User: What is the target, and where does the binder sit on it?

Reply: It is a bacterial T/G mismatch-specific endonuclease, a DNA repair enzyme. The binder, a nanobody, is modelled against a site made of helical surfaces and a neighbouring strand. All structures and outcomes here are computed rather than measured, so real binding may differ.

User: Here is the target sequence: MQNVLSKNNKAEILIRKSIFRLGIRYRLHDNRLPGCPDIVIPKHKTVIFINGCLWHGHNCKRGAIPKTNIKYWTEKIKRNKERDFENIMDLFLLNWRVITIWECSFRGLGKDNINILASECYRFLISGERYLELDSSFKSLIYKAKSP

Here is the starting nanobody, our first template: QVQLVESGGGSVQAGGSLRLSCAASGSTSSIQVMGWFRQAPGKEREGVAALDIGDGLIYYANSVKGRFTVSLDNAKNTVYLQMNSLKPEDTALYYCAALARTSYNGGALTGKLYWGQGTQVTVSA

Modelled complex:
């Protein structure tokens, strides 16, 4: 599929490096799994999707539909959201756990703060929870945690 | 906590119809997705249909597209599965499931999957 939001590559690499520093082994872009997840962690039966907010229709400021070519974007985003939902349901059926990392959770964060996002992924990996969603509200939590 | 109660299962001849209901109670405001799964004897559990309560997005397994319809009654916190043109291969124990999402420490959203006890659907040739 087209990489319309290819500028996420830099953030994806930083997230992967932080996860690797925490001792987590992973595989990339396993096309045998529903949705070809960005990161696959077999030991914890967990996949990670790193989603651009516009392309995947997130309900934050960055997910707002552009005024140019509104008909095209509305239909494209609707199909992407339907496909994302199908992929996640299929993954649950295969007993995989899912982390969704939205662009708004890491956009504008410094490289050091991405480690905090990776630590939250690690907490999830050692938990019994089935899914984790990180968005802009997680950035607010990061800032609160730095209060004296 | 979320509790799920299914109803509407039974026996029907091939080509017939059944309507399953799943009523949710408890912490229902936390539910993001409700759906139906099924398990035939000796087979793995498979997803049948699901509905995202917030977006209205709907999932159907390929084997049921065009024959099954999922819908929601928000006022009753009840999801329905209308099953038309039933085939013997639709015979299975049908489970209602709900994916509930909550904030973790006021930030990350985490999710827990709840299951009903199941209702039997049997389709005779």

Numbering is sequential along each chain, not by an antibody scheme. True or false: swapping R to Y at position 101 and N to V at position 105 strengthens binding.

Reply: False; predicted binding gets weaker. In CDR3, R101 lies against target Y131 and forms a salt bridge with target E133, while N105 only grazes target L141. Losing the charge pair is a plausible cause, but the swaps come together and the variant cannot be placed reliably. The template stays.

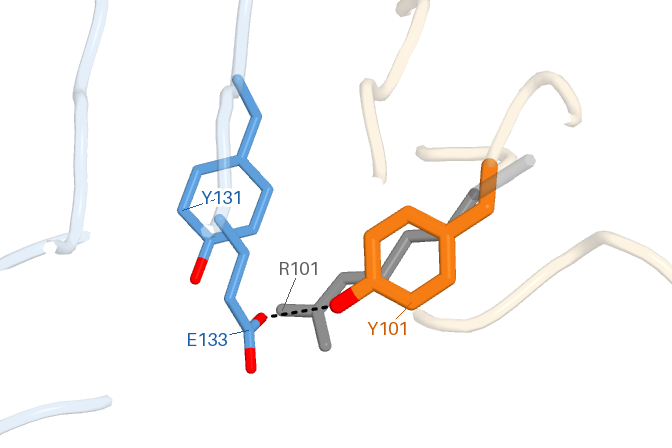
R to Y at position 101 near target Y131 and E133, with the old side chain gray, the new one orange and target residues blue. In every panel, a dashed line is a polar contact in that particular model; some don't hold up in repeat predictions, and the text doesn't count them.

User: Does swapping L to R at position 51 and D to Q at position 55 compromise recognition?

Reply: No, predicted recognition is about the same. Both are in CDR2. Position 51 only brushes target F85 with either side chain. The salt bridge from D55 to target K81 becomes a hydrogen bond from Q55, suggesting that a neutral polar partner can serve here. Neither swap is kept.

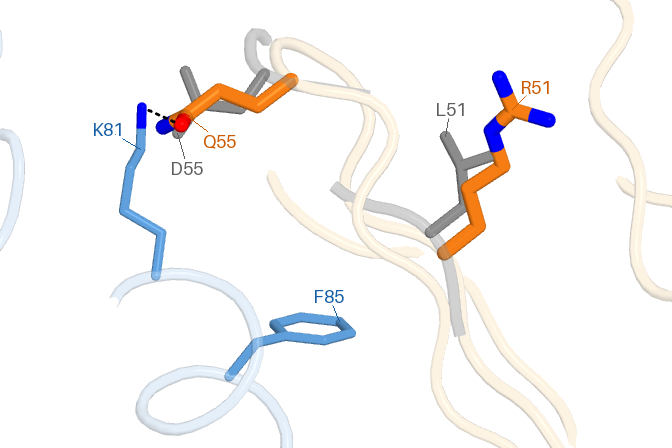
L to R at position 51 and D to Q at position 55, with target K81 and F85.

User: Does L to V at position 57 help or hurt?

Reply: It hurts the prediction badly. In CDR2, L57 rests against target K81 and F85, and with valine no dependable pose emerges. Valine is also hydrophobic, but shorter and branched nearer the backbone, so it probably cannot reach as well. Leucine stays.

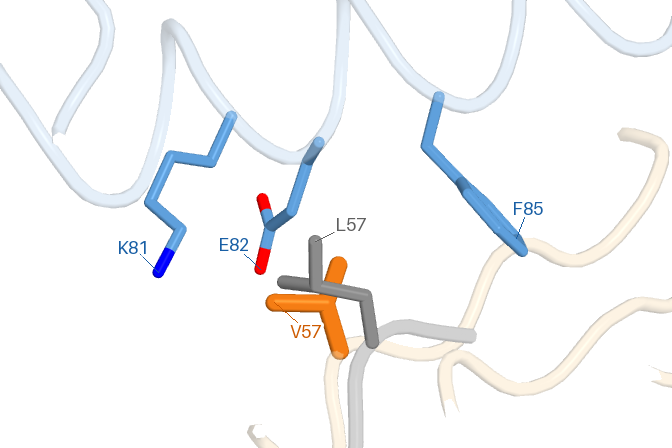
L to V at position 57, with target K81, E82 and F85.

User: Does V to I at position 33 make the binder stickier?

Reply: No, it is predicted to be about equally sticky. V33 in CDR1 touches target F85, and the longer isoleucine also reaches target M89. The extra carbon fits, but an added contact need not bring a gain. The template keeps valine.

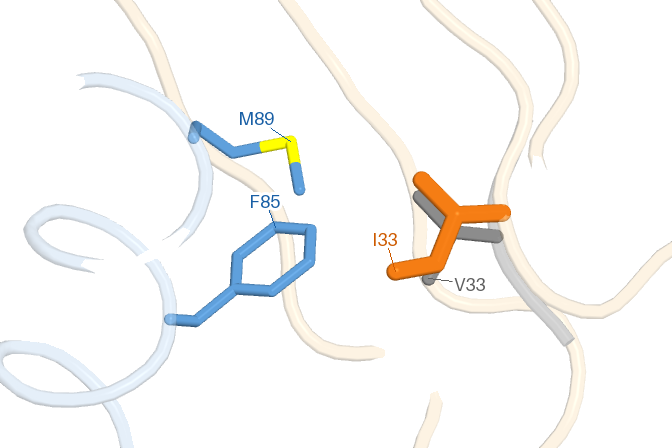
V to I at position 33, with target F85 and M89.

User: What does Y to N at position 59 do to affinity?

Reply: It reduces predicted affinity. Y59 in CDR2 lies across target F85, E86 and M89 and hydrogen-bonds to target D90. The variant's placement is uncertain, but asparagine is probably too small to cover that surface or reach the acid. Tyrosine stays.

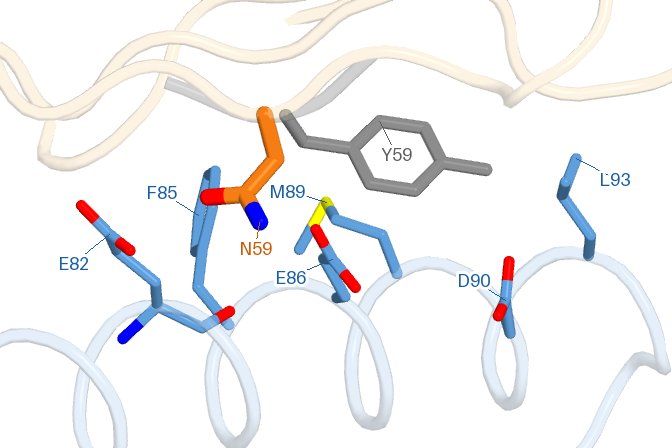
Y to N at position 59, laid onto the template's pose, with target E82, F85, E86, M89, D90 and L93.

User: True or false: D to L at position 52, with L to V at position 57, strengthens binding.

Reply: False; modelled binding gets weaker. In the template, both CDR2 residues touch target F85, and L57 also meets target K81. The variant has no trustworthy pose. Valine at 57 already does poorly alone and could account for the loss, leaving the effect of leucine at 52 unclear. Both swaps are dropped.

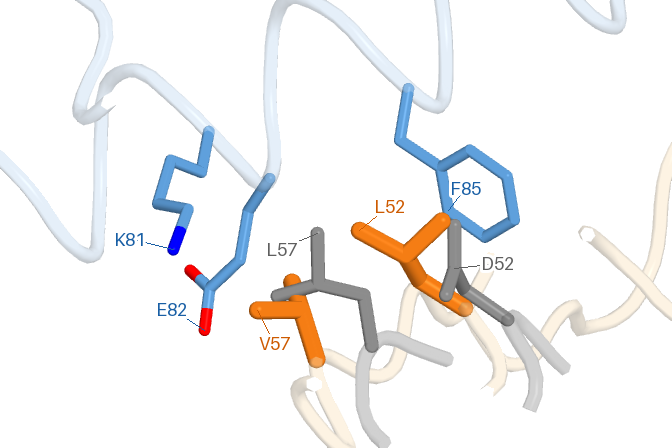
D to L at position 52 and L to V at position 57, with target K81, E82 and F85.

User: Does swapping T to P at position 110 and G to A at position 111 compromise recognition?

Reply: No, predicted recognition improves. In CDR3, P110 keeps threonine's contact with target E129 and adds target L132. A111 retains glycine's backbone hydrogen bonds to target R130 and Y131 and now also nestles against Y131. Binder K112 gains contact with target E129 too. Both swaps restrict the backbone and may steady its pairing with the strand, though neither can be credited alone. This variant becomes the template.

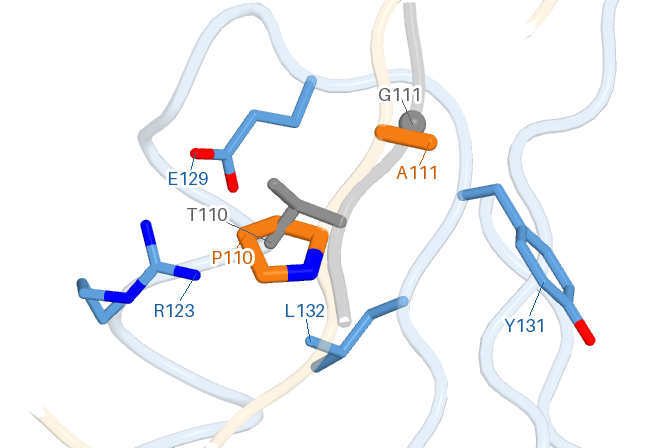
T to P at position 110 and G to A at position 111, with target R123, E129, Y131 and L132.

User: Does L to I at position 109, with A to G at position 111, help or hurt?

Reply: It hurts, with a large predicted loss. L109 leans on target E133 and pairs with its backbone, while A111 pairs with target R130 and Y131 and touches the latter's side chain. The variant finds no reliable placement. Isoleucine's branching may disturb the pairing, or glycine may loosen the loop; the two effects cannot be separated. The template stays.

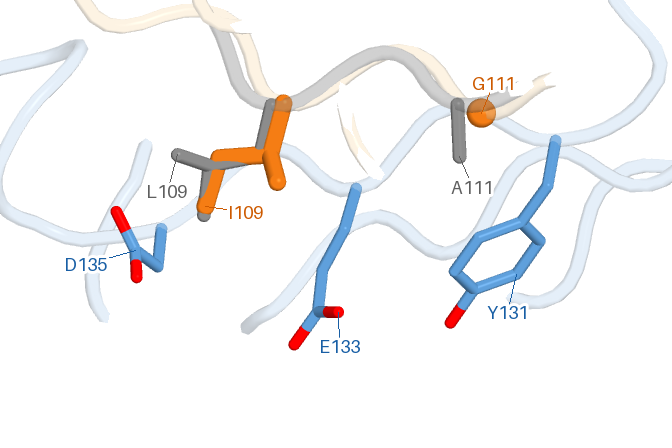
L to I at position 109 and A to G at position 111, with target Y131, E133 and D135.

User: Does G to N at position 106 make the binder stickier?

Reply: Yes, it is predicted to be stickier. G106 in CDR3 only skims target F138 and L141, whereas asparagine hydrogen-bonds to target E120. Its amide is a natural donor for that acid, which probably explains the gain from this single swap. N106 joins the template.

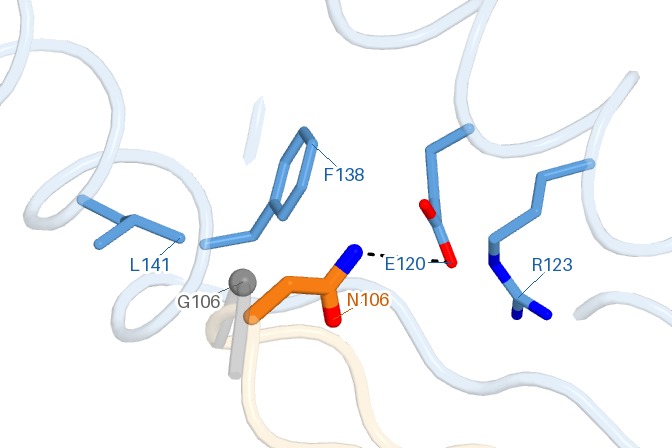
G to N at position 106, with target E120, R123, F138 and L141.

User: What do L to D at position 57 and Y to L at position 59 do to affinity?

Reply: They reduce predicted affinity sharply. In this template, L57 touches target K81, E82 and F85, while Y59 covers target F85 and E86 and hydrogen-bonds to target D90. No credible pose remains. Aspartate would bring negative charge near E82, and leucine cannot make tyrosine's hydrogen bond, so either could contribute. Neither is kept.

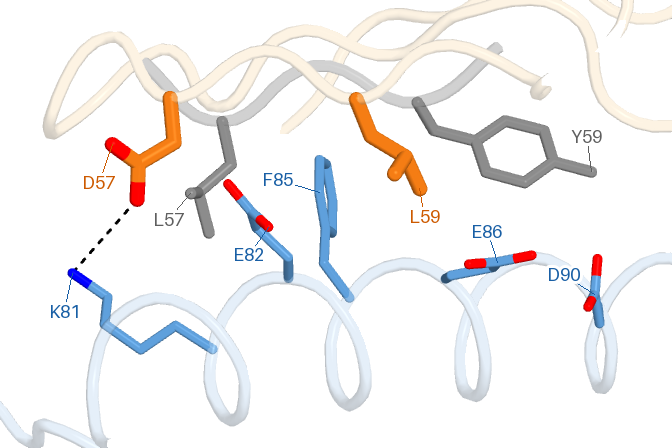
L to D at position 57 and Y to L at position 59, with target K81, E82, F85, E86 and D90.

User: True or false: Y to F at position 104, with G to T at position 107, strengthens binding.

Reply: False; predicted binding gets much weaker. In CDR3, Y104 sits against target E120 and R123 and hydrogen-bonds to R123, but phenylalanine, lacking the hydroxyl, makes no lasting contact. T107 touches target S137 and L141 in place of glycine's backbone hydrogen bond to S137. Binder N106 also loses its bond to target E120, so the loop's polar network seems to unravel. The template stays.

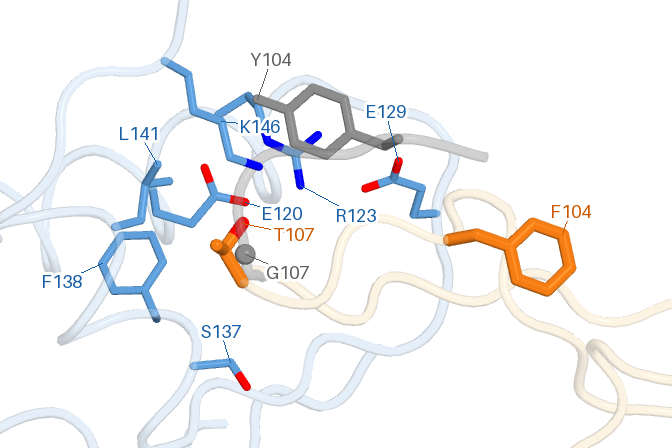
Y to F at position 104 and G to T at position 107, with target E120, R123, E129, S137, F138, L141 and K146.

User: Does Y to L at position 104, again with G to T at position 107, compromise recognition?

Reply: Yes, predicted recognition is severely compromised. Leucine holds none of tyrosine's contacts steadily, T107 meets only target L141, and the hydrogen bonds to target R123, S137 and E120 vanish again. Both variants remove the tyrosine and put a side chain on 107, so either change could be responsible. This pair is dropped too.

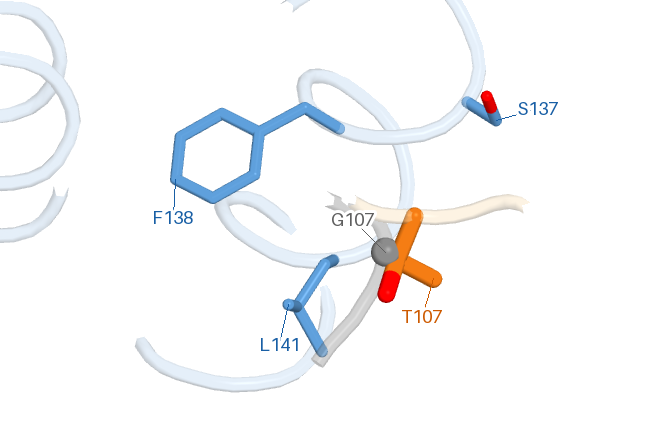
G to T at position 107, with target S137, F138 and L141.

User: Does I to T at position 58 help or hurt?

Reply: Neither, according to the prediction. Both side chains have only glancing contact with target F85. Although it lies between L57 and Y59 in CDR2, this residue probably points away from the target. Isoleucine stays.

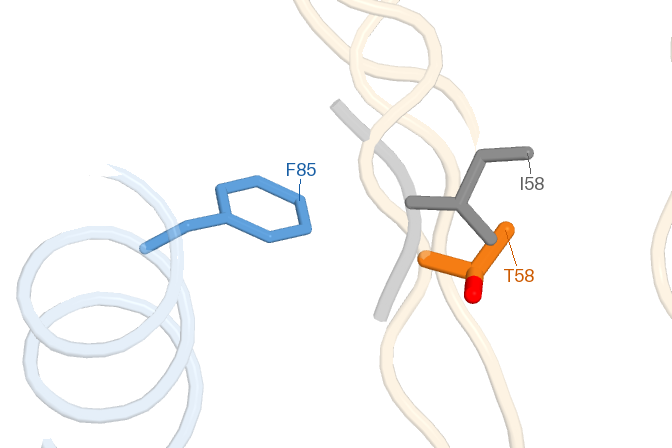
I to T at position 58, with target F85.

User: Do K to R at position 112 and L to F at position 113 make the binder stickier?

Reply: Yes, stickier in the model. In CDR3, R112 touches target E129 as lysine does. F113 keeps leucine's contact with target R130 and adds target F92, while binder N106 now also meets target F138. The meeting of aromatic rings at F92 is a plausible source of the gain, but no variant isolates it. Both swaps enter the template.

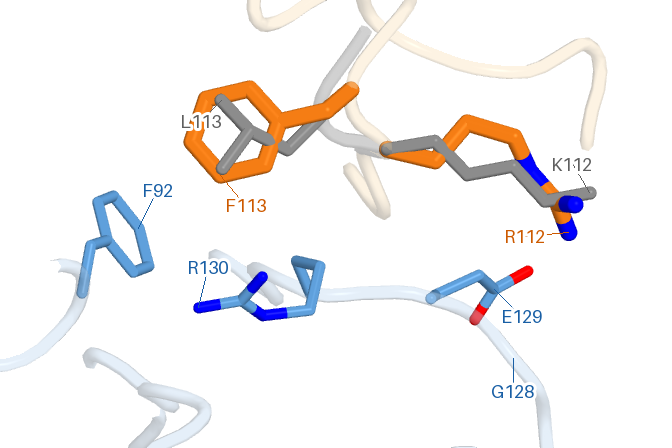
K to R at position 112 and L to F at position 113, with target F92, G128, E129 and R130.

User: What do L to F at position 57 and A to I at position 108 do to affinity?

Reply: They greatly reduce predicted affinity. L57 fits against target K81, E82 and F85, and A108 in CDR3 tucks against target E120 and F138. The variant cannot be positioned with confidence. Both replacements are bulkier, so crowding at either spot is possible. The template stays.

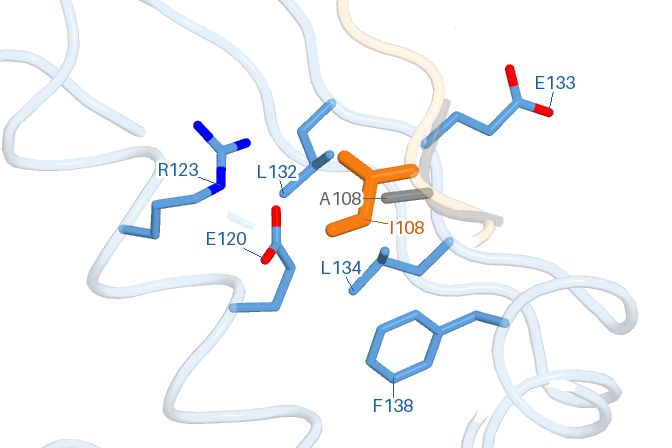
A to I at position 108, with target E120, R123, L132, E133, L134 and F138.

User: True or false: L to Y at position 51 strengthens binding.

Reply: False; predicted binding is essentially unchanged. Tyrosine, like leucine and arginine here, scarcely reaches target F85. Binder R112 loses its contact with target E129, a distant change that the local contacts do not explain. Leucine stays.

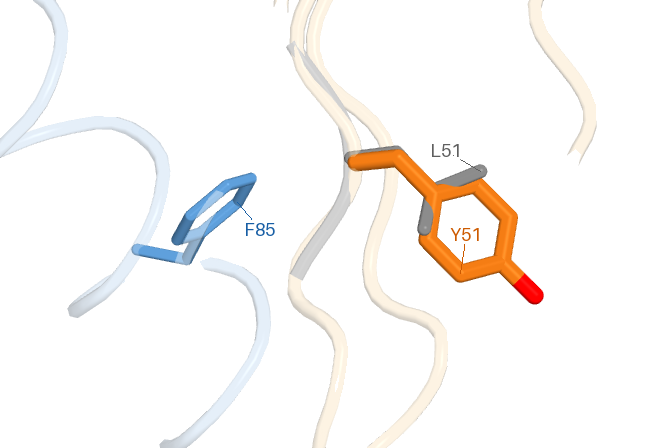
L to Y at position 51, with target F85.

User: Which design comes out best overall?

Reply: The current template, carrying N106, P110, A111, R112 and F113, all in CDR3. It is predicted to bind far better than the start, and its interface is modelled with confidence.

Its sequence is: QVQLVESGGGSVQAGGSLRLSCAASGSTSSIQVMGWFRQAPGKEREGVAALDIGDGLIYYANSVKGRFTVSLDNAKNTVYLQMNSLKPEDTALYYCAALARTSYNNGALPARFYWGQGTQVTVSA

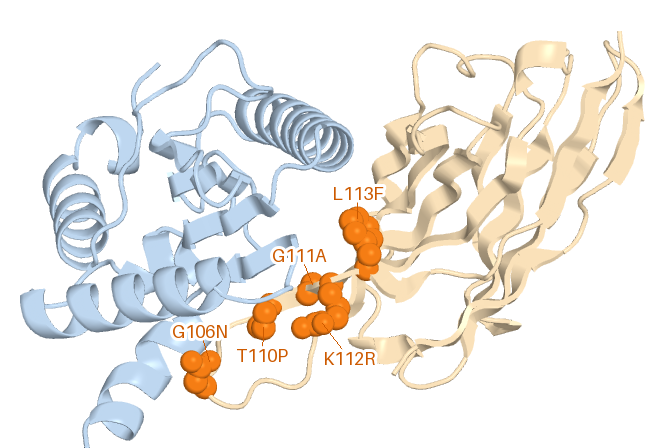
The final complex, with the target pale blue, the binder pale orange and side chains that differ from the start as orange spheres.

User: What does this target want from a binder?

Reply: On the helix around target F85, the predictions favor leucine at binder position 57 and tyrosine at 59, whose ring covers the surface while its hydroxyl reaches target D90. Position 33 accepts valine or isoleucine, and 55 an acid or amide facing target K81. Positions 51 and 58 tolerate the swaps tried.

Along the target's strand, they favor backbone pairing from binder L109 and A111, with P110 between them, followed by R112 and an aromatic F113 near target F92. Near target E120 and R123, they favor the hydrogen-bonding side chains of binder Y104 and N106, with small residues at 107 and 108.

They argue against shortening 57 or 59. Judging from paired swaps only, they also discourage charge or extra bulk at 57, bulk at 107 or 108, isoleucine at 109, and giving up the arginine at 101 or the tyrosine at 104.